A minibinder against a DUF1488 family protein

The binder covered a patch of β-strands and bordering loops on its target, a DUF1488 family protein from Pseudomonadota. The strands offered valine, isoleucine, alanine and phenylalanine side chains, with charged groups and exposed backbone around them. All structures and binding effects described here were computed, not measured.

Target sequence: MCTSIVEITEAEGMAKRGDEWFPLTQAVVAYDHARHAPLGDVITLDFFNRHLDAGARAGVEITLESAKALRAALDRAIAAAEYEEAEVRGKRATPSGLRSRQDQLLDA

Starting binder sequence: PSAAERARVARHLRLMKEYFMKAVREYEALEAAGRVGEPGVVSRDDLDWYKRMFMKLLKRWREMQ

Predicted starting complex, target first:
Amino acid sequence: MCTSIVEITEAEGMAKRGDEWFPLTQAVVAYDHARHAPLGDVITLDFFNRHLDAGARAGVEITLESAKALRAALDRAIAAAEYEEAEVRGKRATPSGLRSRQDQLLDA
Amino acid sequence: PSAAERARVARHLRLMKEYFMKAVREYEALEAAGRVGEPGVVSRDDLDWYKRMFMKLLKRWREMQ
């Protein structure tokens, strides 16, 4: 039957439903019997906006294994993004922040 | 479970209860207007999903008592 496995977090961003994008406020992660996928029990991921009409919802049903793989991919993407942000800050903090590292070496 | 975790679950329960009730009102308005099934409006699947999330949180909250 229905599990009590549900996690909610704030989410700022946009999601696509059909041909339209809508802004988000929440993400919901749950474990439940699939309603659409022929997969038995699944992790569900749903995004919605508590200030919009209730039709503003985008969701997926994925296997537990896919959810584990997604978690790992998110971890890697976040790490890479944090590295990129730190590199951008470094360029802004130097007089030649707009120049490439190669250009800086050639100035010697 | 910690007091902080119980408070978090209670907040989430209130959120999902309120939004489920909103979804019901929107769906009833669509029924009255003969607009159920139009693209972009709340569907029966949406309504059932909000109900399920509310029920899951209620169960979790009860388990923490």
């Amino acid at each position: 039957m229905c599990t009590s496995i549900v996690e909610i977090t704030e989410a700022e961003g946009m999601a696509k439903r059909g041909d339209e994008w809508f802004p988000l406020t929440q993400a919901v992660v749950a474990y439940d019997h699939a309603r659409h996928a022929p997969l038995g029990d699944v992790i569900t991921l749903d995004f919605f906006n508590r200030h919009l009409d209730a039709g503003a919802r985008a969701g997926v049903e994925i296997t537990l294994e896919s959810a584990k793989a997604l978690r790992a991919a998110l971890d890697r993407a976040i790490a890479a993004a944090e590295y990129e942000e730190a590199e951008v800050r470094g360029k802004r903090a130097t007089p030649s922040g707009l120049r490439s590292r190669q250009d800086q070496l050639l100035d010697a | 479970p910690s007091a902080a975790e119980r408070a978090r679950v209670a907040r989430h329960l209130r959120l999902m209860k309120e939004y489920f009730m909103k979804a019901v009102r929107e769906y009833e308005a669509l029924e009255a207007a003969g607009r159920v099934g139009e693209p972009g409006v709340v569907s029966r699947d949406d309504l059932d999903w909000y109900k399920r999330m509310f029920m899951k949180l209620l169960k979790r909250w009860r388990e923490m008592q």

The 65-residue binder laid two helices across this surface. The first ran from target Glu7 and Ile8 past Phe48 to the loop bearing Asp53 and Ala54. The second returned from target Arg57, over Val28 and Ala30, to the target's N-terminal segment. Each variant was made from the best design so far, called the parent, and its replacements were kept only if it improved on that design.

1. Relative to the parent, p.Ala23Asn with p.Arg60Asp was predicted to strongly disfavor complex formation. Binder Arg60 had formed a salt bridge with target Glu7 and a hydrogen bond to the Val6 backbone, whereas binder Ala23 had only grazed target Ala54. The variant could not be placed reliably. An aspartate facing target Glu7 would plausibly be repelled, although neither replacement was tested alone.

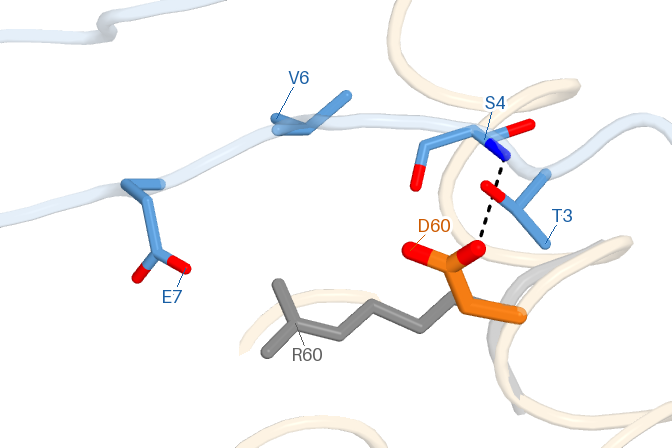
The p.Arg60Asp replacement, with the old side chain gray, the new one orange, and target Thr3, Ser4, Val6 and Glu7 blue. Dashes in these pictures mark polar contacts in a single prediction; the text counts only contacts that most of the models share.

2. The pair p.Lys22Ser and p.Gly40Leu fell far below the parent in predicted binding. Binder Lys22 had hydrogen-bonded to the backbone of target Leu52, and Gly40, in the binder's loop, had brushed target Gly55. No dependable binding mode emerged. Glycine permits backbone angles that leucine resists, so the loop may have been strained.

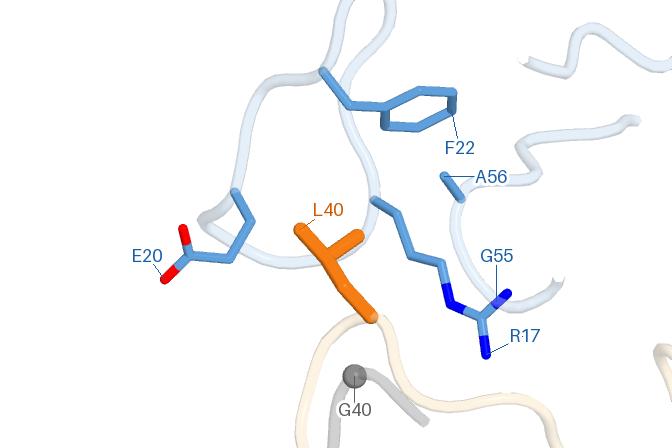
The p.Gly40Leu replacement near target Arg17, Glu20, Phe22 and Gly55.

3. The variant carrying p.Arg8Lys and p.Lys22Gly was modelled as roughly affinity-neutral and was not kept. Binder Lys8 scarcely reached target Glu7, with which the arginine had paired, and binder Gly22 lost the hydrogen bond to target Leu52. Both contacts therefore looked dispensable, which pointed to position 40 as the likelier problem in variant 2.

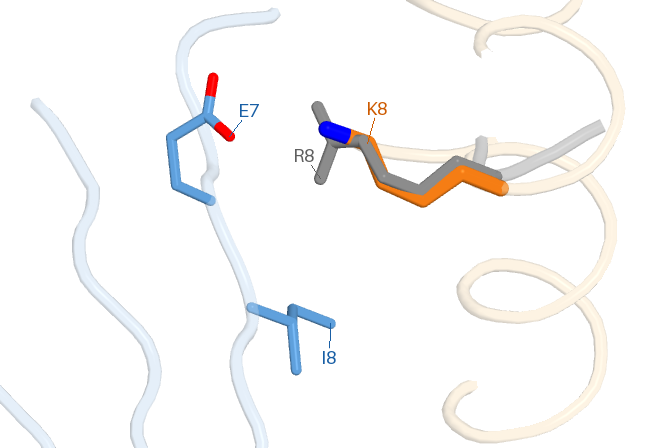
The p.Arg8Lys replacement beside target Glu7 and Ile8.

4. Together, p.Glu26Asn, p.Gly40Arg, p.Asp45Leu and p.Lys56Leu were predicted to be highly detrimental to binding. Binder Lys56 had hydrogen-bonded to target Thr3 and Tyr31 and paired with Asp32; leucine merely rested against target Val6 and Asp32. Binder Leu45 likewise gave up polar bonds to target His36 and Arg57. These losses probably outweighed a new salt bridge from binder Arg40 to target Glu20. Binder Asn26 retained the hydrogen bond to target Ala54.

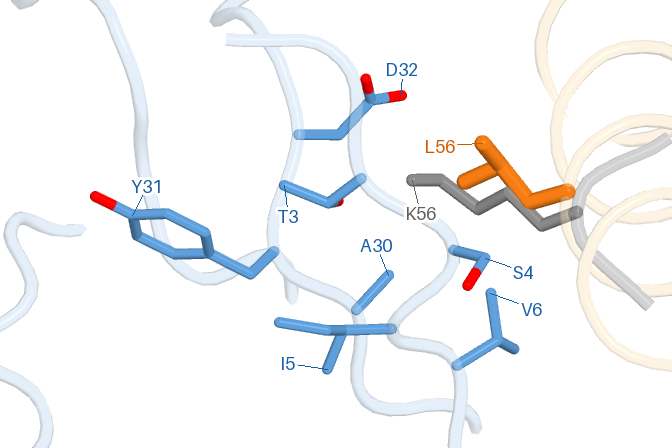
The p.Lys56Leu replacement among target Thr3, Val6, Ala30, Tyr31 and Asp32.

5. Combining p.Glu26Lys and p.Arg52Trp made little difference to computed binding, so the parent stayed. Binder Glu26 had sat near the like-charged target Asp53, and lysine turned this into a salt bridge. Binder Trp52 removed a similar mismatch with target Arg35 and lay against both it and Asp32. The contacts did not explain why better-matched charges brought no gain.

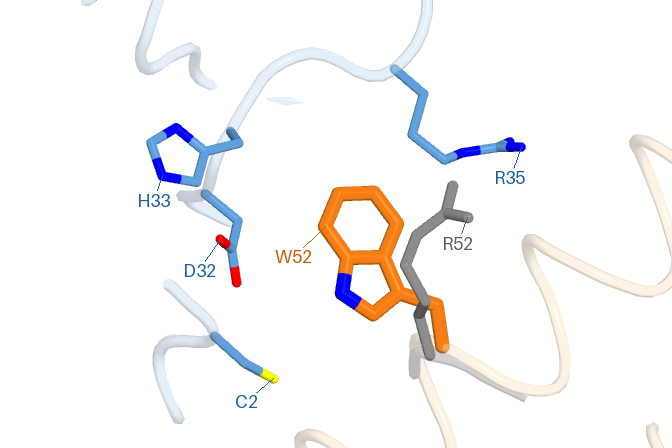
The p.Arg52Trp replacement near target Cys2, Asp32, His33 and Arg35.

6. Compared with the parent, p.Leu15His with p.Met53Tyr appeared in the model to disfavor the complex. Binder His15 lost the leucine's packing against target Gln26 and Arg50. Binder Tyr53 still covered target Val28 and Ala30, reached Val6 and hydrogen-bonded to Thr44, but binder Met16 came away from target Ile8 and Phe48. The rigid ring may have disturbed the seating of the neighboring helix.

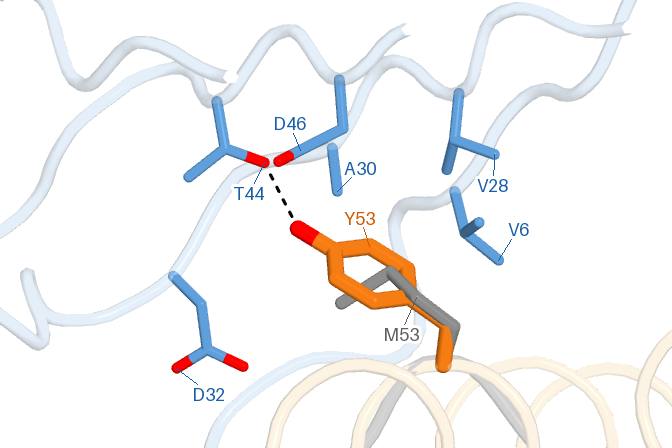
The p.Met53Tyr replacement over target Val6, Val28, Ala30 and Thr44.

7. The set p.Leu15Trp, p.Tyr19Phe, p.Asp46Asn and p.Trp49Phe was predicted to underperform the parent. Binder Trp15 touched only target Arg50, and binder Phe19, lacking a hydroxyl, lost hydrogen bonds to the target backbone at Asn49 and Leu52. Neutral binder Asn46 gave up salt bridges to target Arg17 and Arg57, while binder Phe49 lost contact with target Val28 and Phe48 and the hydrogen bond to target Asp46. No single loss could be blamed.

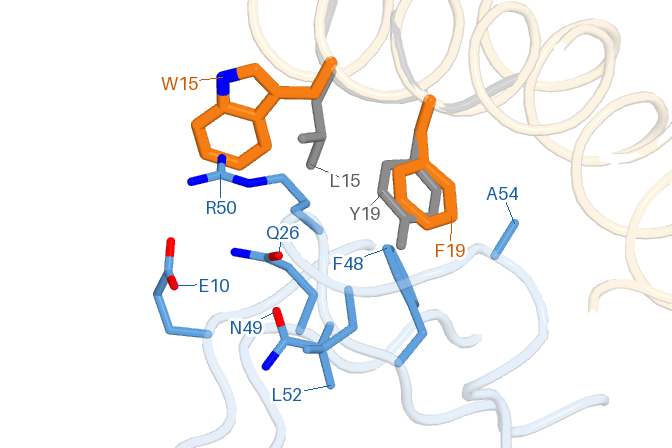
The p.Tyr19Phe and p.Leu15Trp replacements near target Gln26, Phe48, Asn49, Arg50 and Leu52.

8. The variant with p.Glu26Gly, p.Asp46Ile, p.Tyr50Ile and p.Glu63Met had reduced predicted affinity. Binder Ile46 exchanged its predecessor's salt bridges for packing against target Ala54 and Gly55. Binder Ile50 hardly reached target Ala54, where tyrosine had bonded to the backbone while also touching target Phe48 and Arg57. Binder Gly26 made no lasting contact, and Met63 lost the hydrogen bond to target Ser4. Poorer complementarity around target Arg57 was one plausible cause.

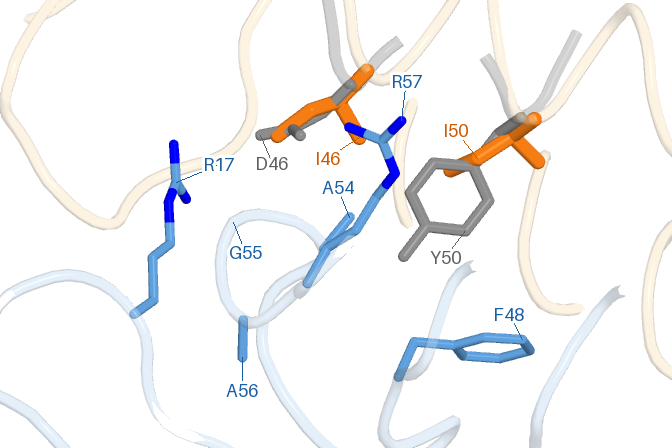
The p.Asp46Ile and p.Tyr50Ile replacements near target Arg17, Phe48, Ala54 and Arg57.

9. The replacements p.His12Ser and p.Met16Phe were expected to be about neutral for binding and were not retained. Binder Phe16 added target Val28 to the methionine's contacts with Ile8 and Phe48. However, the small binder Ser12 nearly lost target Ile8, and binder Arg8 parted from target Glu7. Gains and losses may have cancelled.

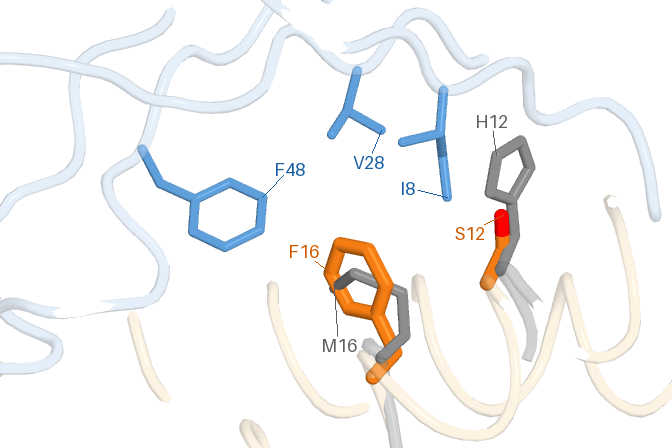
The p.Met16Phe and p.His12Ser replacements over target Ile8, Val28 and Phe48.

10. Introducing p.Glu26Lys with p.Arg60Tyr hurt predicted binding. Binder Lys26 again paired with target Asp53, but binder Tyr60 lost the bonds to target Val6 and Glu7 and only skimmed Ser4. Since the same lysine had been tolerated in variant 5, losing the positively charged donor at position 60 was the likelier cause.

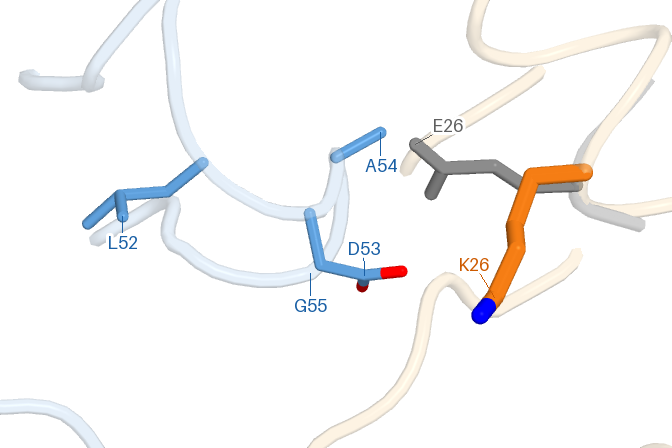
The p.Glu26Lys replacement beside target Leu52, Asp53, Ala54 and Gly55.

11. Relative to the parent, p.Arg52Trp with p.Leu57Trp left modelled complex formation essentially unaffected, and neither was kept. Binder Trp52 lay against target Asp32, Arg35 and Thr44, and binder Trp57 extended beyond target Val6 to Glu7 and Ile8. The added bulk may simply have traded contacts, since binder Met16 left target Ile8 and binder Lys56 lost its bond to target Tyr31.

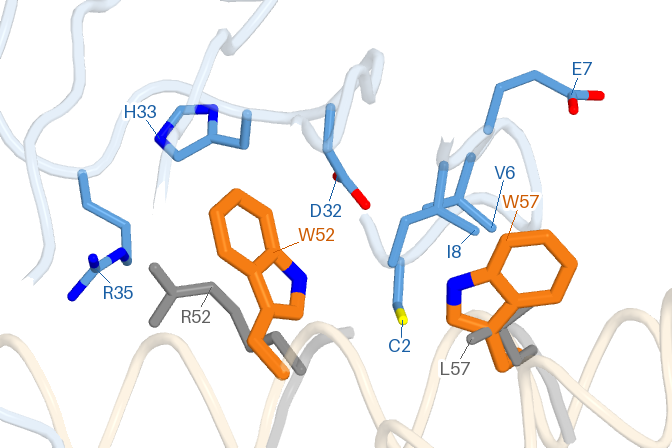
The p.Arg52Trp and p.Leu57Trp replacements near target Val6, Glu7, Ile8, Asp32 and Arg35.

12. The pair p.Glu26Gly and p.Arg52Glu roughly matched the parent in predicted binding and was set aside. Binder Glu52 replaced a like-charge approach to target Arg35 with a salt bridge, and binder Asp45 joined the same arginine. Binder Gly26 withdrew from target Asp53 and Ala54. As in variant 5, relieving both charge mismatches gave no net benefit, perhaps because water screened these sites.

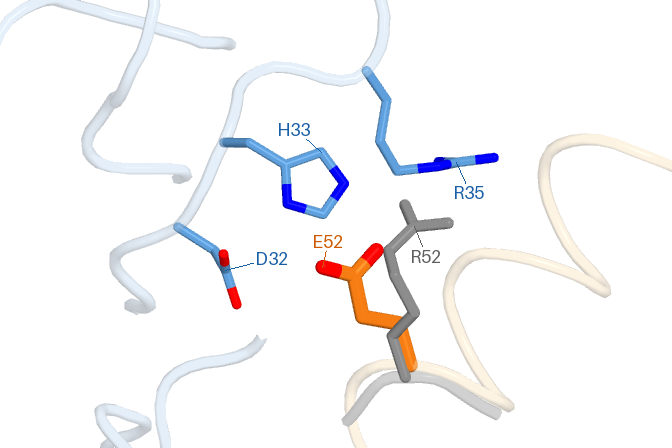
The p.Arg52Glu replacement beside target Asp32, His33 and Arg35.

13. The variant combining p.Ala23Phe and p.Gly40Ser lowered computed affinity. Binder Phe23 pressed against target Asp53 and Ala54, while binder Ser40 found no stable partner. Farther along the first helix, Leu15 lost target Gln26 and binder Met16 lost target Ile8. The ring may have levered the helix away, or the loop may again have needed its glycine.

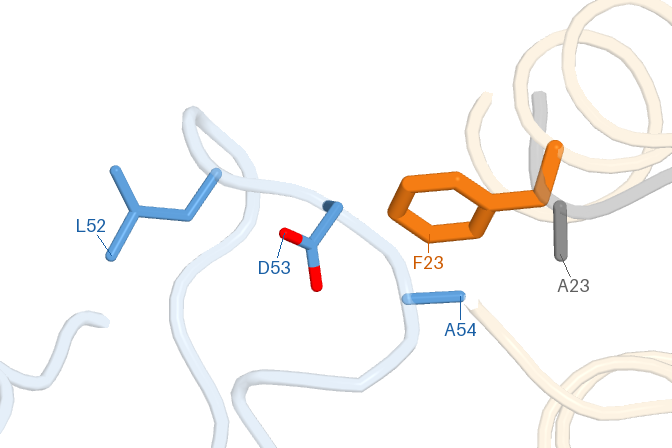
The p.Ala23Phe replacement near target Leu52, Asp53 and Ala54.

14. Together, p.His12Asp and p.Arg25Ala were predicted to be beneficial for binding, and this variant became the parent. Binder Asp12 rested on target Ile8 as histidine had, and binder position 25 made no persistent contact before or after. The contacts thus did not explain the gain. Reducing the positive charge of a very basic helix was one possible reason.

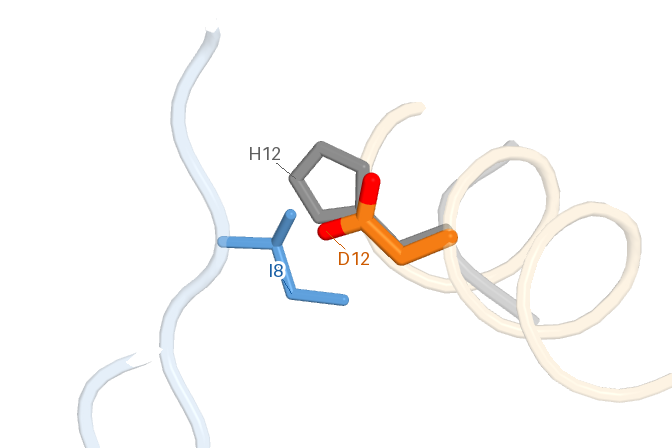
The p.His12Asp replacement beside target Ile8.

15. The combination of p.Asp12Val, p.Glu26Tyr, p.Asp46Asn and p.Leu57Arg badly hurt modelled binding. In the parent, these positions had respectively contacted target Ile8, the Asp53–Ala54 loop, Arg17 with Arg57, and Val6. The variant's placement was too uncertain to assign new contacts. Neutralizing binder Asp46 was again a suspect, as was bringing a charge against the nonpolar target Val6.

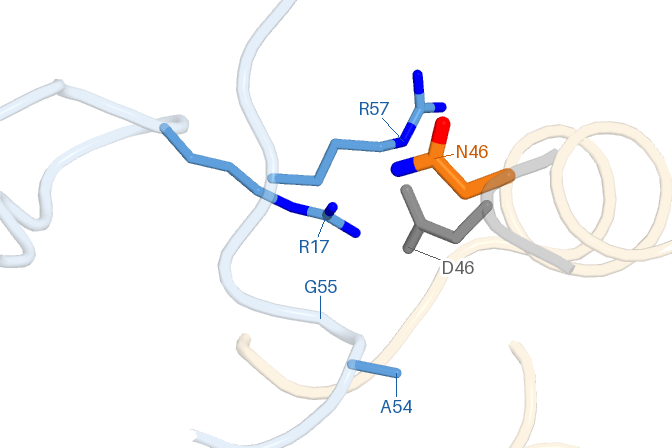
The p.Asp46Asn replacement, superimposed on the parent's pose, near target Arg17, Ala54, Gly55 and Arg57.

16. Relative to the parent, p.Leu15Ser, p.Tyr19Gln, p.Glu26Gln and p.Leu57Ala were predicted to favor complex formation, and all were carried forward. Binder Gln19 still lay against target Phe48 and Arg50, but its hydrogen bonding shifted to the Arg50 backbone, which binder Lys22 now reached too. Binder Gln26 kept the bond to target Ala54 without repelling Asp53, and that aspartate gained a bond to the backbone of binder Val42. Binder Ser15 and Ala57 largely lost contact, so a better polar fit along the target loop may have compensated for reduced packing.

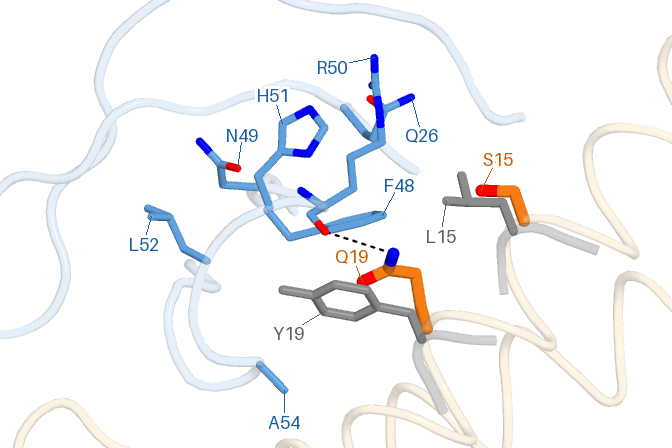
The p.Tyr19Gln and p.Leu15Ser replacements near target Gln26, Phe48, Arg50, Leu52 and Ala54.

17. The pair p.Ser15Leu and p.Arg60Lys outperformed the parent in predicted binding and took its place. The restored binder Leu15 again met target Gln26 and Arg50, binder Met16 regained target Phe48, and binder Glu18 formed a salt bridge with target Arg50. Binder Lys60 preserved the arginine's bonds to target Val6 and Glu7. The new contacts suggested a better-seated first helix, though the two replacements were not separated.

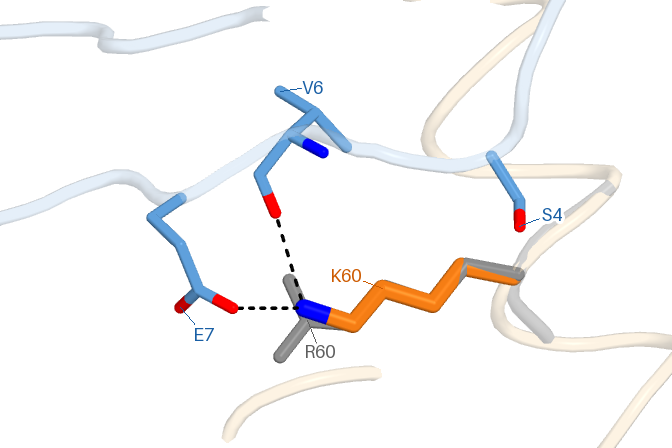
The p.Arg60Lys replacement beside target Ser4, Val6 and Glu7.

18. The variant with p.Glu18Pro and p.Trp49Gln sharply reduced predicted affinity. Binder Glu18 had paired with target Arg50, and binder Trp49 had spanned target Val28, Asp46, Phe48 and Arg57. No trustworthy complex was obtained. Proline could have distorted the first helix, and glutamine lacks the broad face of an indole, so either might have been responsible.

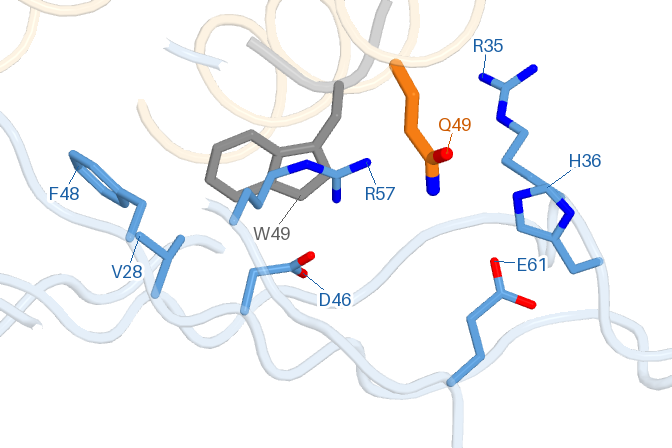
The p.Trp49Gln replacement, superimposed on the parent's pose, among target Val28, Asp46, Phe48 and Arg57.

The best design overall was variant 17, which had a confidently modelled interface and far better predicted binding than the start. It carried p.His12Asp, p.Tyr19Gln, p.Arg25Ala, p.Glu26Gln, p.Leu57Ala and p.Arg60Lys.

Final binder sequence: PSAAERARVARDLRLMKEQFMKAVAQYEALEAAGRVGEPGVVSRDDLDWYKRMFMKALKKWREMQ

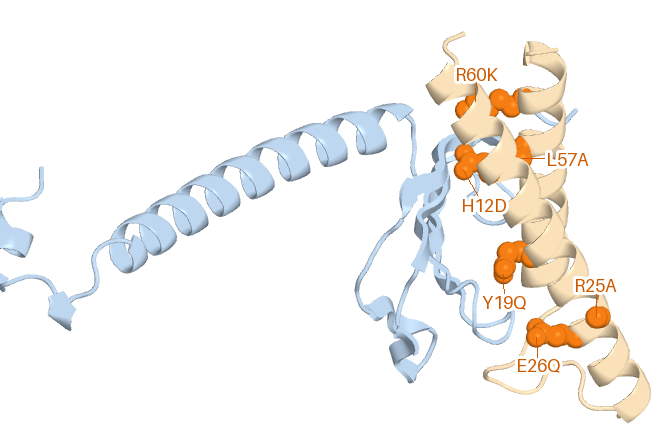
The whole final complex, with the target pale blue, the binder pale orange, and side chains that differ from the start as orange spheres.

Overall, the predictions favored a nonpolar center bordered by specific polar contacts. Binder Met16, Trp49 and Met53 covered target Ile8, Val28, Ala30 and Phe48, flanked by binder Leu15 and Tyr50. At one end, acidic binder residues at 45 and 46 faced target His36, Arg17 and Arg57. At the other, binder Lys56 and a lysine or arginine at 60 engaged target Asp32, Glu7 and nearby backbone. Along the target loop from Arg50 to Ala54, the favored design used neutral, hydrogen-bonding glutamines at binder positions 19 and 26.

The predictions disfavored variants that removed the charges at binder positions 45, 46, 56 or 60, replaced Gly40 or Trp49, enlarged Ala23 or Met53, or put proline in the first helix. Extra aromatic bulk at binder positions 16, 52 or 57 and new salt bridges from 26 or 52 brought no net gain. Because every variant combined replacements, these preferences remained inferences, firmest where they recurred, as at binder positions 40, 46 and 60.